The target is the Elongation factor SelB fourth winged-helix domain-containing protein from a Chloroflexota bacterium.

Target sequence: MRVSDGVAFTTDAYREMAERVSAHIRANGSVTLAEVRDILSTSRKYSQALLEHMDAERITRRVGDARVLRRG

Starting nanobody, numbered sequentially along the chain: DVQLVESGGGLVQAGGSLRVSCAASGRTDRIAVMGWFRQAPGKEREFVAAIEWSDDDTYYADSVKGRFTISRDSAKNTVYLQMNSLKPEDTAVYYCAATLRPDDDDDDDDGNQYYWGQGTQVTVSS

Folding the sequences together gives this model.
């Protein structure tokens, strides 16, 4: 699965990471890029790629510097 | 660029109501969503509410559902937050945010697609 230049995920890795991010949003209302980096213990570039893919899949919606969960 | 100006903040007693407004000006043709965040002293900024420009779909934080209503006036590029049944824990600086649609550039810059207002103080006394 390819989400941006030089970044790719396995389907299982994507699903697990997306669920962890979504759980954070349900608990806290939103998530920032910095928070995703901390949640997943990963780079800014990797975190950005994940969030952009979640946006493209209509799971998240960018509001300001954060993301919220889309209703659908 | 886009400028956002909040207004309508103030001091209100618990149980009261207040409406805050955010007017967008400048290059507003690419606005996709506008919304509100708030920050109380000693706490991190938190999401409050947002509204989609295309279909008026709305998003709310659980802590404000049923009490706050976001709306907009498309003719004026203005978003409103009606805050009812206010509680002391709603005391915060309320910030307006606007998120723009990406343009057609091949740049993956994610930080240049949003703007913040200066904030308006809402204080709810017990």
């Amino acid at each position: 699965m390819r989400v941006s230049d030089g970044v790719a995920f396995t389907t299982d890795a994507y699903r697990e990471m997306a669920e962890r991010v979504s759980a954070h949003i349900r608990a806290n209302g939103s998530v920032t890029l910095a928070e995703v980096r901390d949640i997943l213990s990963t780079s800014r570039k990797y975190s950005q790629a994940l969030l952009e893919h979640m946006d493209a899949e209509r799971i998240t919606r960018r509001v300001g510097d954060a993301r919220v969960l889309r209703r659908g | 660029d886009v400028q956002l100006v909040e207004s309508g903040g103030g001091l209100v007693q618990a149980g009261g109501s207040l409406r805050v407004s955010c007017a967008a000006s400048g290059r507003t043709d690419r606005i996709a969503v506008m919304g509100w965040f708030r920050q109380a002293p000693g706490k991190e900024r938190e999401f409050v509410a947002a509204i989609e420009w295309s279909d008026d779909d709305t998003y709310y934080a659980d802590s404000v559902k049923g009490r706050f209503t976001i709306s907009r006036d498309s003719a004026k590029n203005t978003v409103y937050l009606q805050m009812n049944s206010l509680k002391p824990e709603d005391t915060a600086v309320y910030y307006c945010a606007a998120t723009l649609r990406p343009d057609d550039d091949d740049d993956d810059d994610d930080g240049n697609q949003y703007y913040w207002g200066q904030g308006t103080q809402v204080t709810v006394s017990s």

Every structure and binding effect described here came from computer prediction, and none was measured.

## Design 1: A50I + Y59I

With A50I + Y59I, predicted binding was weaker than for the starting nanobody, which remained the template. In CDR2, A50 had rested against target V63, and Y59 against target R61, V68 and R70. The variant could not be placed confidently on the target, leaving the role of each isoleucine unclear.

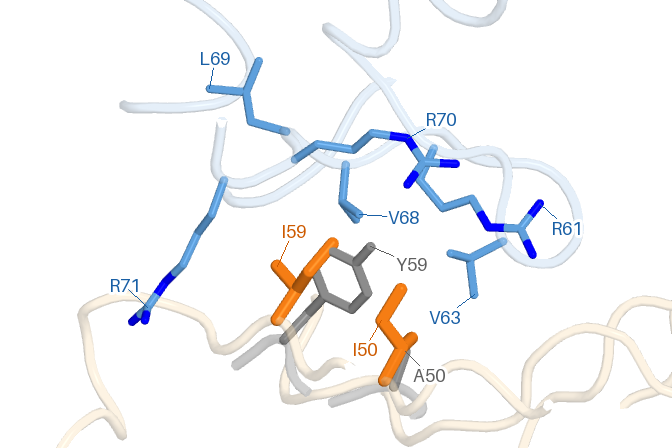
Y59I and A50I near target R61, V63, V68 and R70, with old side chains gray, new ones orange and target residues blue. Only one of the repeated predictions is pictured each time, with dashes for its possible hydrogen bonds; the discussion ignores those that don't recur across predictions.

## Design 2: A50V + D108S + Y114T

A50V + D108S + Y114T sharply decreased predicted affinity and gave no reliable pose. In CDR3, D108 had lacked a steady contact, while Y114 had lain against target G64 and D65. Both this design and the previous one enlarged A50, hinting at limited room beside target V63.

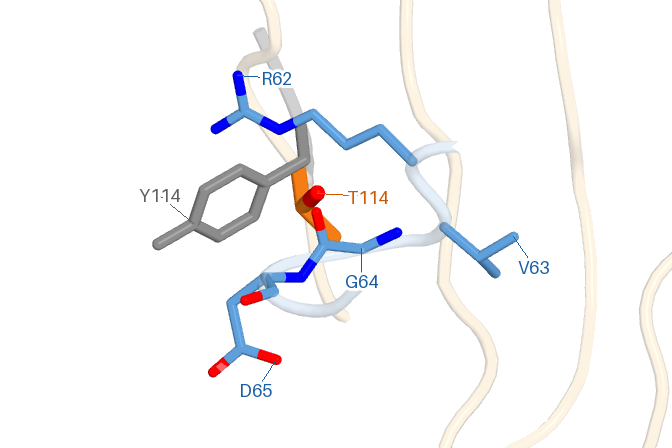
Y114T overlaid on the template's pose, near target G64 and D65.

## Design 3: A97L + T99I

The predicted effect of A97L + T99I was strongly negative. In CDR3, A97 had only grazed target G64, while T99 had leaned on target R62 and hydrogen-bonded to the G64 backbone. Isoleucine has no polar group for such a bond, and leucine adds bulk, but without a dependable pose neither explanation could be checked.

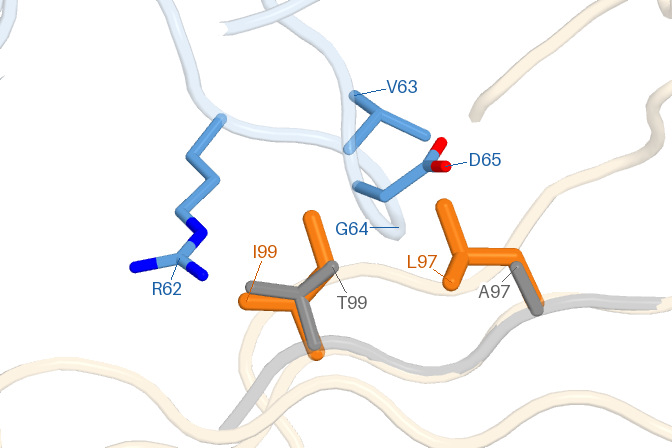
T99I and A97L overlaid on the template's pose, near target R62 and G64.

## Design 4: Y59M + D109P

Y59M + D109P produced a better predicted binder, which became the template. The flexible methionine kept the contacts with target R61 and V68, though not R70. Where D109 had no stable partner, P109 made a backbone hydrogen bond to target R62. Neighboring D110 gained salt bridges to target R62 and R67, despite also approaching the like-charged target E52. Proline may have steadied the loop, but either swap could account for the gain.

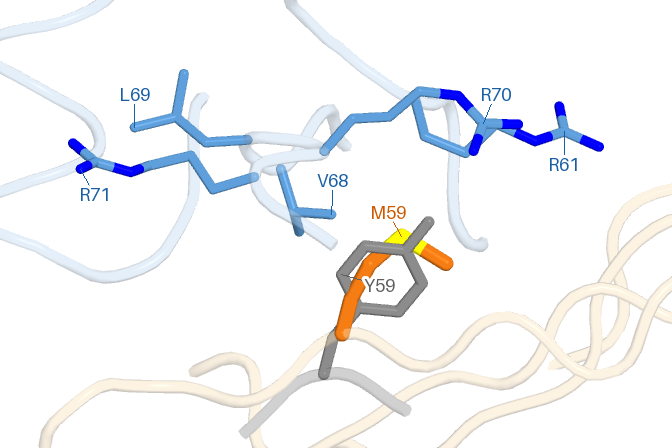
Y59M beside target R61, V68 and R70.

## Design 5: E52P + D110S + G111A

Predicted binding was far weaker with E52P + D110S + G111A, and the pose became uncertain. The nanobody's E52, in CDR2, had formed salt bridges with target R61 and R70. D110 had paired with target R62 and R67, and G111 had brushed R62. The design thus removed two acids facing arginines, a plausible cost that could not be divided among the swaps.

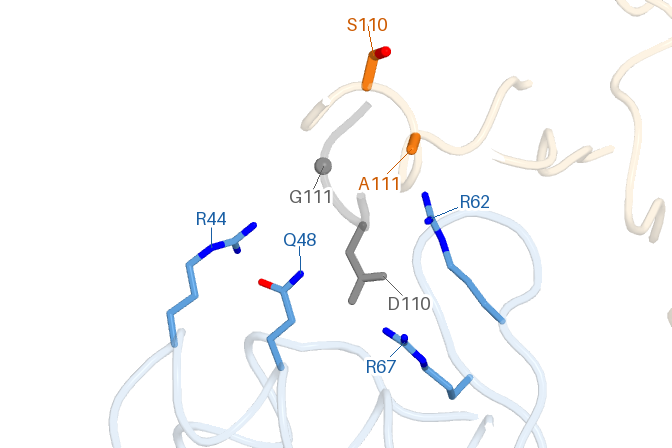
D110S and G111A overlaid on the template's pose, near target R62 and R67.

## Design 6: M59Q + P109Y + Y114R

M59Q + P109Y + Y114R made a much poorer predicted binder, with no trustworthy placement. It changed three contacting residues: M59 against target R61 and V68, P109 at R62, and Y114 over G64 and D65. A polar glutamine may suit the valine less well, and an added arginine may be unwelcome on this arginine-rich surface.

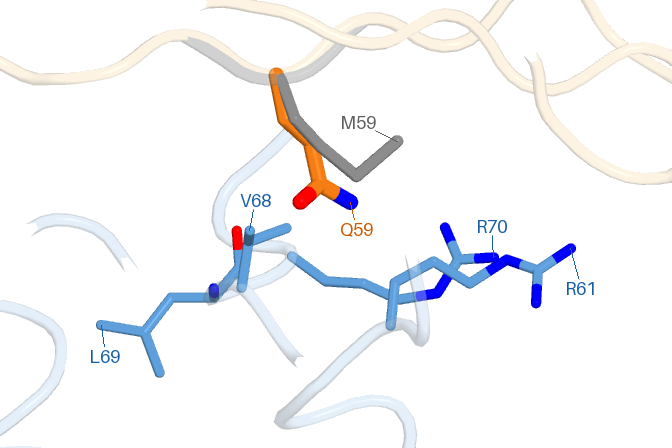
M59Q overlaid on the template's pose, near target R61 and V68.

## Design 7: T99N

T99N greatly increased predicted affinity and was carried forward. Asparagine kept the hydrogen bond to the target's G64 backbone but lay against V63 instead of R62. In the framework, F47 gained contact with target G29, and W116 with G64. The amide probably fits this stretch of backbone better than threonine's branched side chain. Meanwhile, D110 lost its salt bridges and its backbone bond to the target, suggesting that they were dispensable.

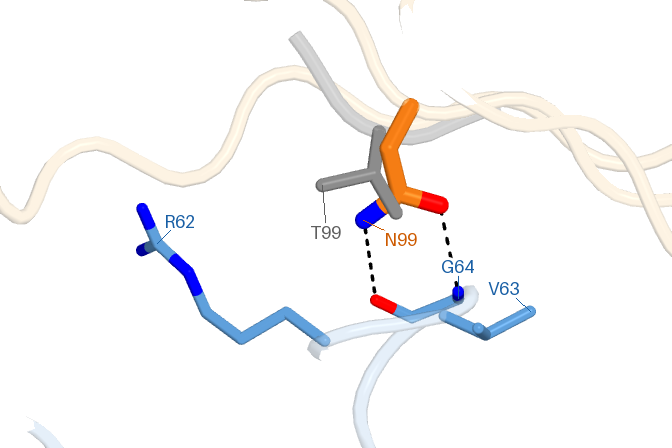
T99N beside target R62, V63 and G64.

## Design 8: M59Y + N112S + Y114T

For M59Y + N112S + Y114T, the predicted effect was heavily negative. M59 had by now been touching target R61, V68 and R70, but tyrosine reached only V68. S112 lost the faint contact of N112 with target R62, and T114 kept G64 but not D65. Framework contacts also moved, with F47 trading target G29 for S30. Thinner packing around position 59 may have contributed.

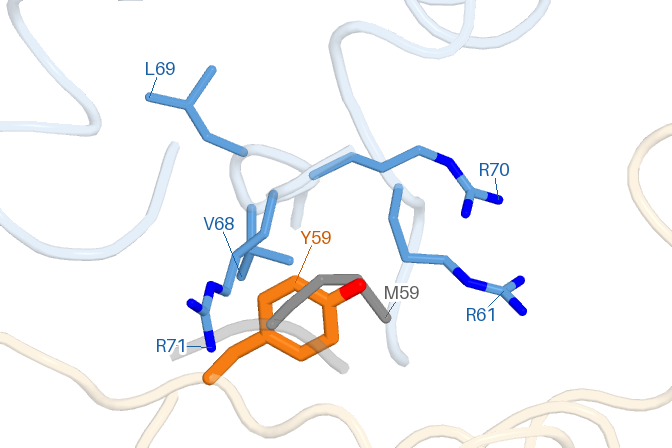
M59Y near target R61, V68 and R70.

## Design 9: L100V + D110S

L100V + D110S left predicted binding about the same, and the template was kept. Neither leucine nor valine at CDR3 position 100 held a steady contact. D110 no longer had one either, and serine merely skimmed target R62, so little changed at the interface.

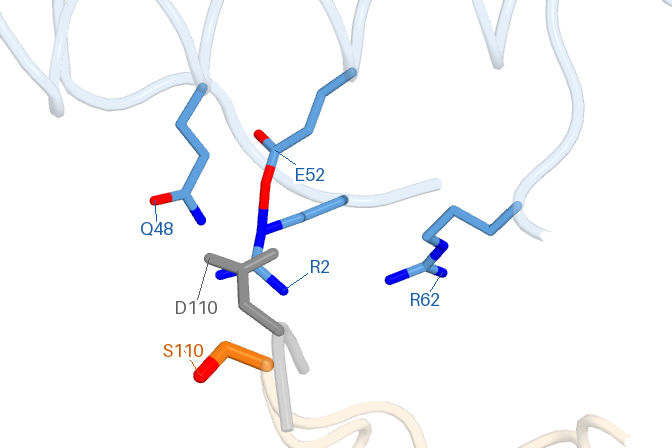
D110S with target Q48, E52 and R62.

## Design 10: D57Y + N99Y + Y114S

Predicted affinity fell steeply with D57Y + N99Y + Y114S, and no convincing pose emerged. D57, in CDR2, had only lightly touched target R58, R70 and R71, and Y114 had covered G64 and D65. N99Y is a natural suspect, since it put a large ring where a small amide had bonded to the target's G64 backbone, though it was not tested alone.

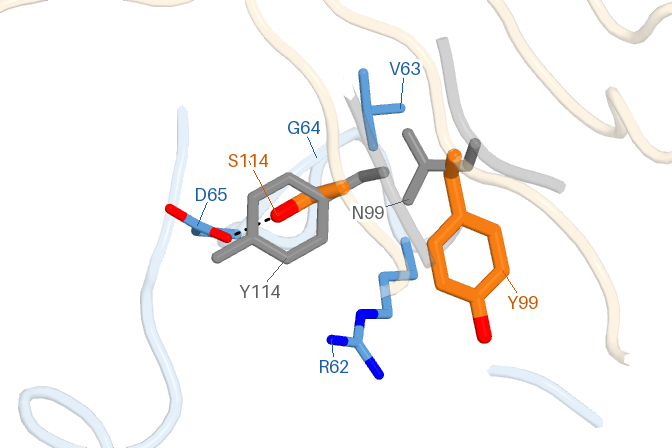
N99Y and Y114S near target V63, G64 and D65.

## Design 11: D110K + Y114S

D110K + Y114S had an essentially neutral predicted effect and was not adopted. Position 110 stayed without a steady partner despite the reversed charge. S114 still met target G64 while giving up D65. The ring at 114 therefore seemed unnecessary, which points toward the other swaps in design 10.

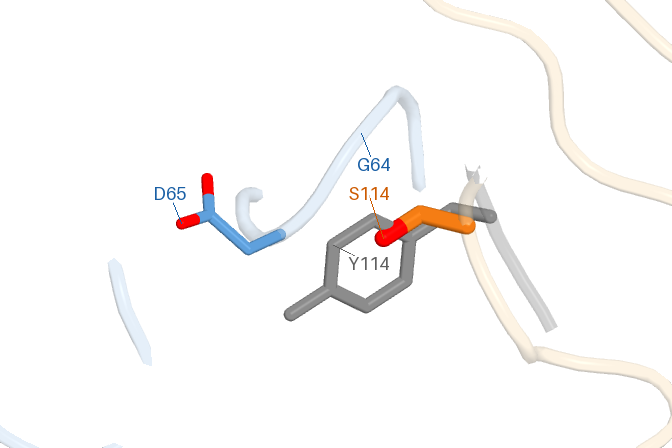
Y114S beside target G64 and D65.

## Design 12: D110S

D110S alone was about as good a predicted binder as the template, which stayed in place. A side chain without steady contacts gave way to one that just brushed target R62, confirming that this template had little need for the charge.

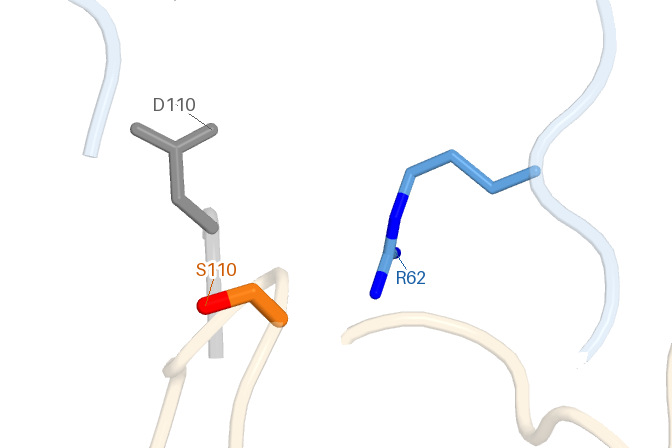
D110S near target R62, with the template overlaid on the new pose.

## Design 13: D110S + N112E + Y114V

Predicted binding grew stronger with D110S + N112E + Y114V, and this became the template. N112 had scarcely reached target R62, whereas E112 formed a salt bridge with R61 and a backbone hydrogen bond to R62. S110 also bonded to R62 through its backbone, and V114 kept G64 while releasing D65. Elsewhere, N99 added a bond to the target's R62 backbone, and framework F37 reached G64. Since D110S alone had been neutral, the new acid is an appealing explanation, but valine or the combination may matter too.

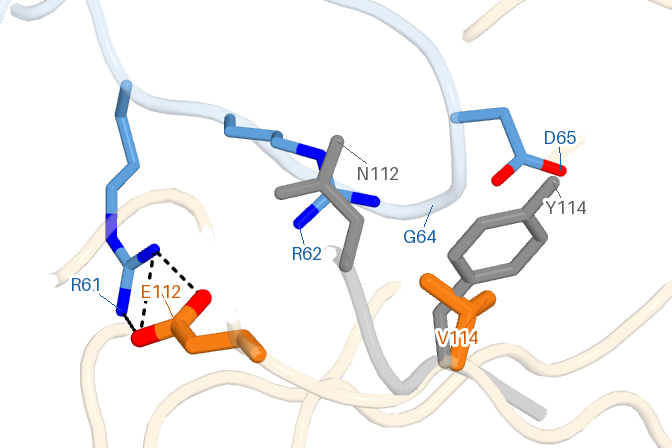
Y114V and N112E with target R61, R62, G64 and D65.

## Design 14: V33E + M59Q

The predicted effect of V33E + M59Q was severely negative, and the binding position was unresolved. V33, in CDR1, had nestled against target R61 and V63, and M59 against R61, V68 and R70. Both swaps replaced nonpolar side chains with polar ones. Even with arginine nearby, burying a glutamate against a valine is likely to be costly.

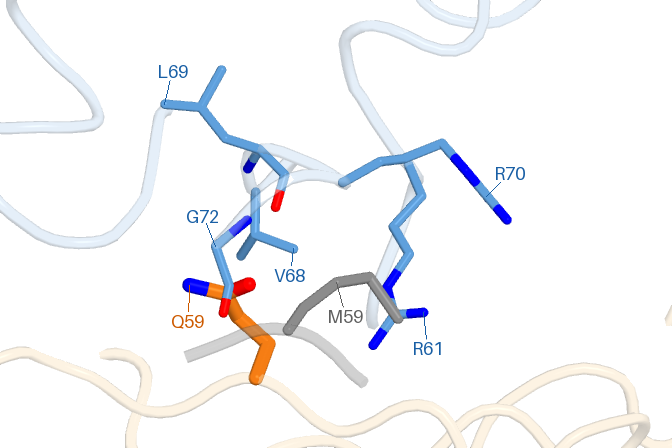
M59Q near target R61, V68 and R70.

## Design 15: D29F

D29F made no appreciable difference to predicted affinity and was left out. Neither residue at this CDR1 position made lasting contact with the target, so the new ring had nothing to add.

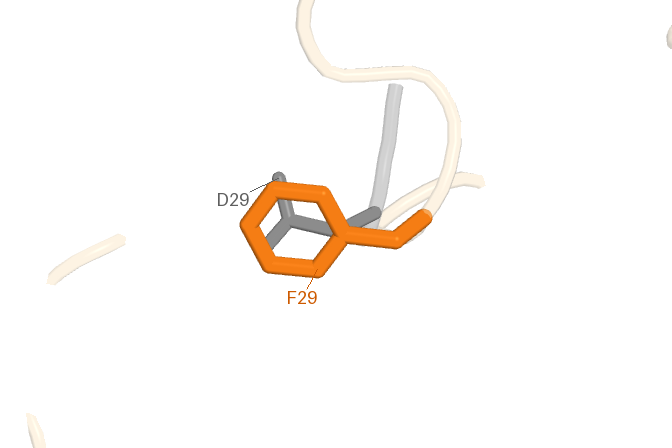
D29F, with no target residue close enough to be drawn.

## Design 16: V33A

V33A gave a poorer predicted binder. Valine had pressed against target R61 and V63, while alanine lost V63 and hardly reached R61. This single swap suggests that position 33 needs enough nonpolar bulk to span the two.

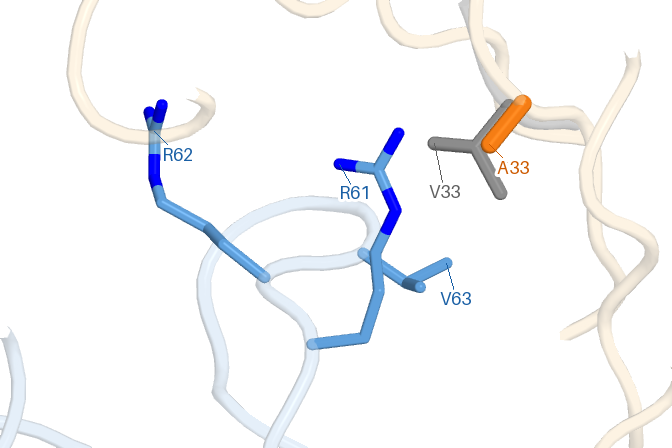
V33A beside target R61, R62 and V63.

## Design 17: A32D + V33A + M59Y

With A32D + V33A + M59Y, predicted binding was much weaker. In CDR1, D32 turned a glancing contact with target R61 into a salt bridge and a backbone hydrogen bond. However, A33 again lost target V63, and Y59 kept V68 but exchanged R61 and R70 for R71. The pose shifted, pulling N99 off target V63 and pairing framework R45 with target D65. The new salt bridges apparently could not make up for the lost packing.

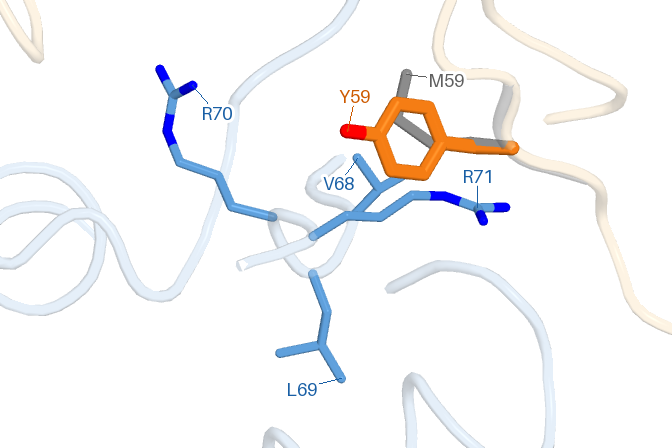
M59Y near target V68, R70 and R71, with the template overlaid on the new pose.

## What this target wants

The best was design 13, a far better predicted binder than the start, with a confidently modelled interface. It carried Y59M, T99N, D109P, D110S, N112E and Y114V.

Final sequence: DVQLVESGGGLVQAGGSLRVSCAASGRTDRIAVMGWFRQAPGKEREFVAAIEWSDDDTMYADSVKGRFTISRDSAKNTVYLQMNSLKPEDTAVYYCAANLRPDDDDDDPSGEQVYWGQGTQVTVSS

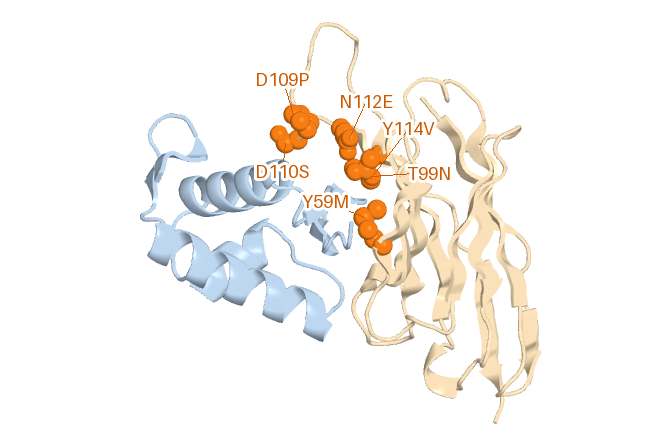
The final complex, with the target pale blue, the nanobody pale orange and side chains that differ from the start as orange spheres.

The predictions favor close, nonpolar packing on the target's strands from R61 to L69. The nanobody's V33, F37 and A50 surround target V63, while F47 and M59 cover V68. V114 and W116 rest on target G64, although serine at 114 was also tolerated. The clearest gain came from asparagine at 99, a small polar residue that ended up bonded to the target backbone at R62 and G64.

Acids complete the modelled interface: the nanobody's E52 pairs with target R61 and R70, D57 with R70, and E112 with R61. Side chains at nanobody positions 29, 100 and 110 mattered little in the later templates.

The predictions argue against shrinking V33. They also disfavor a charge at 33, extra bulk at 50, large hydrophobic residues at 99, and losing either the acid at 52 or the methionine at 59, although those swaps were only tried alongside others.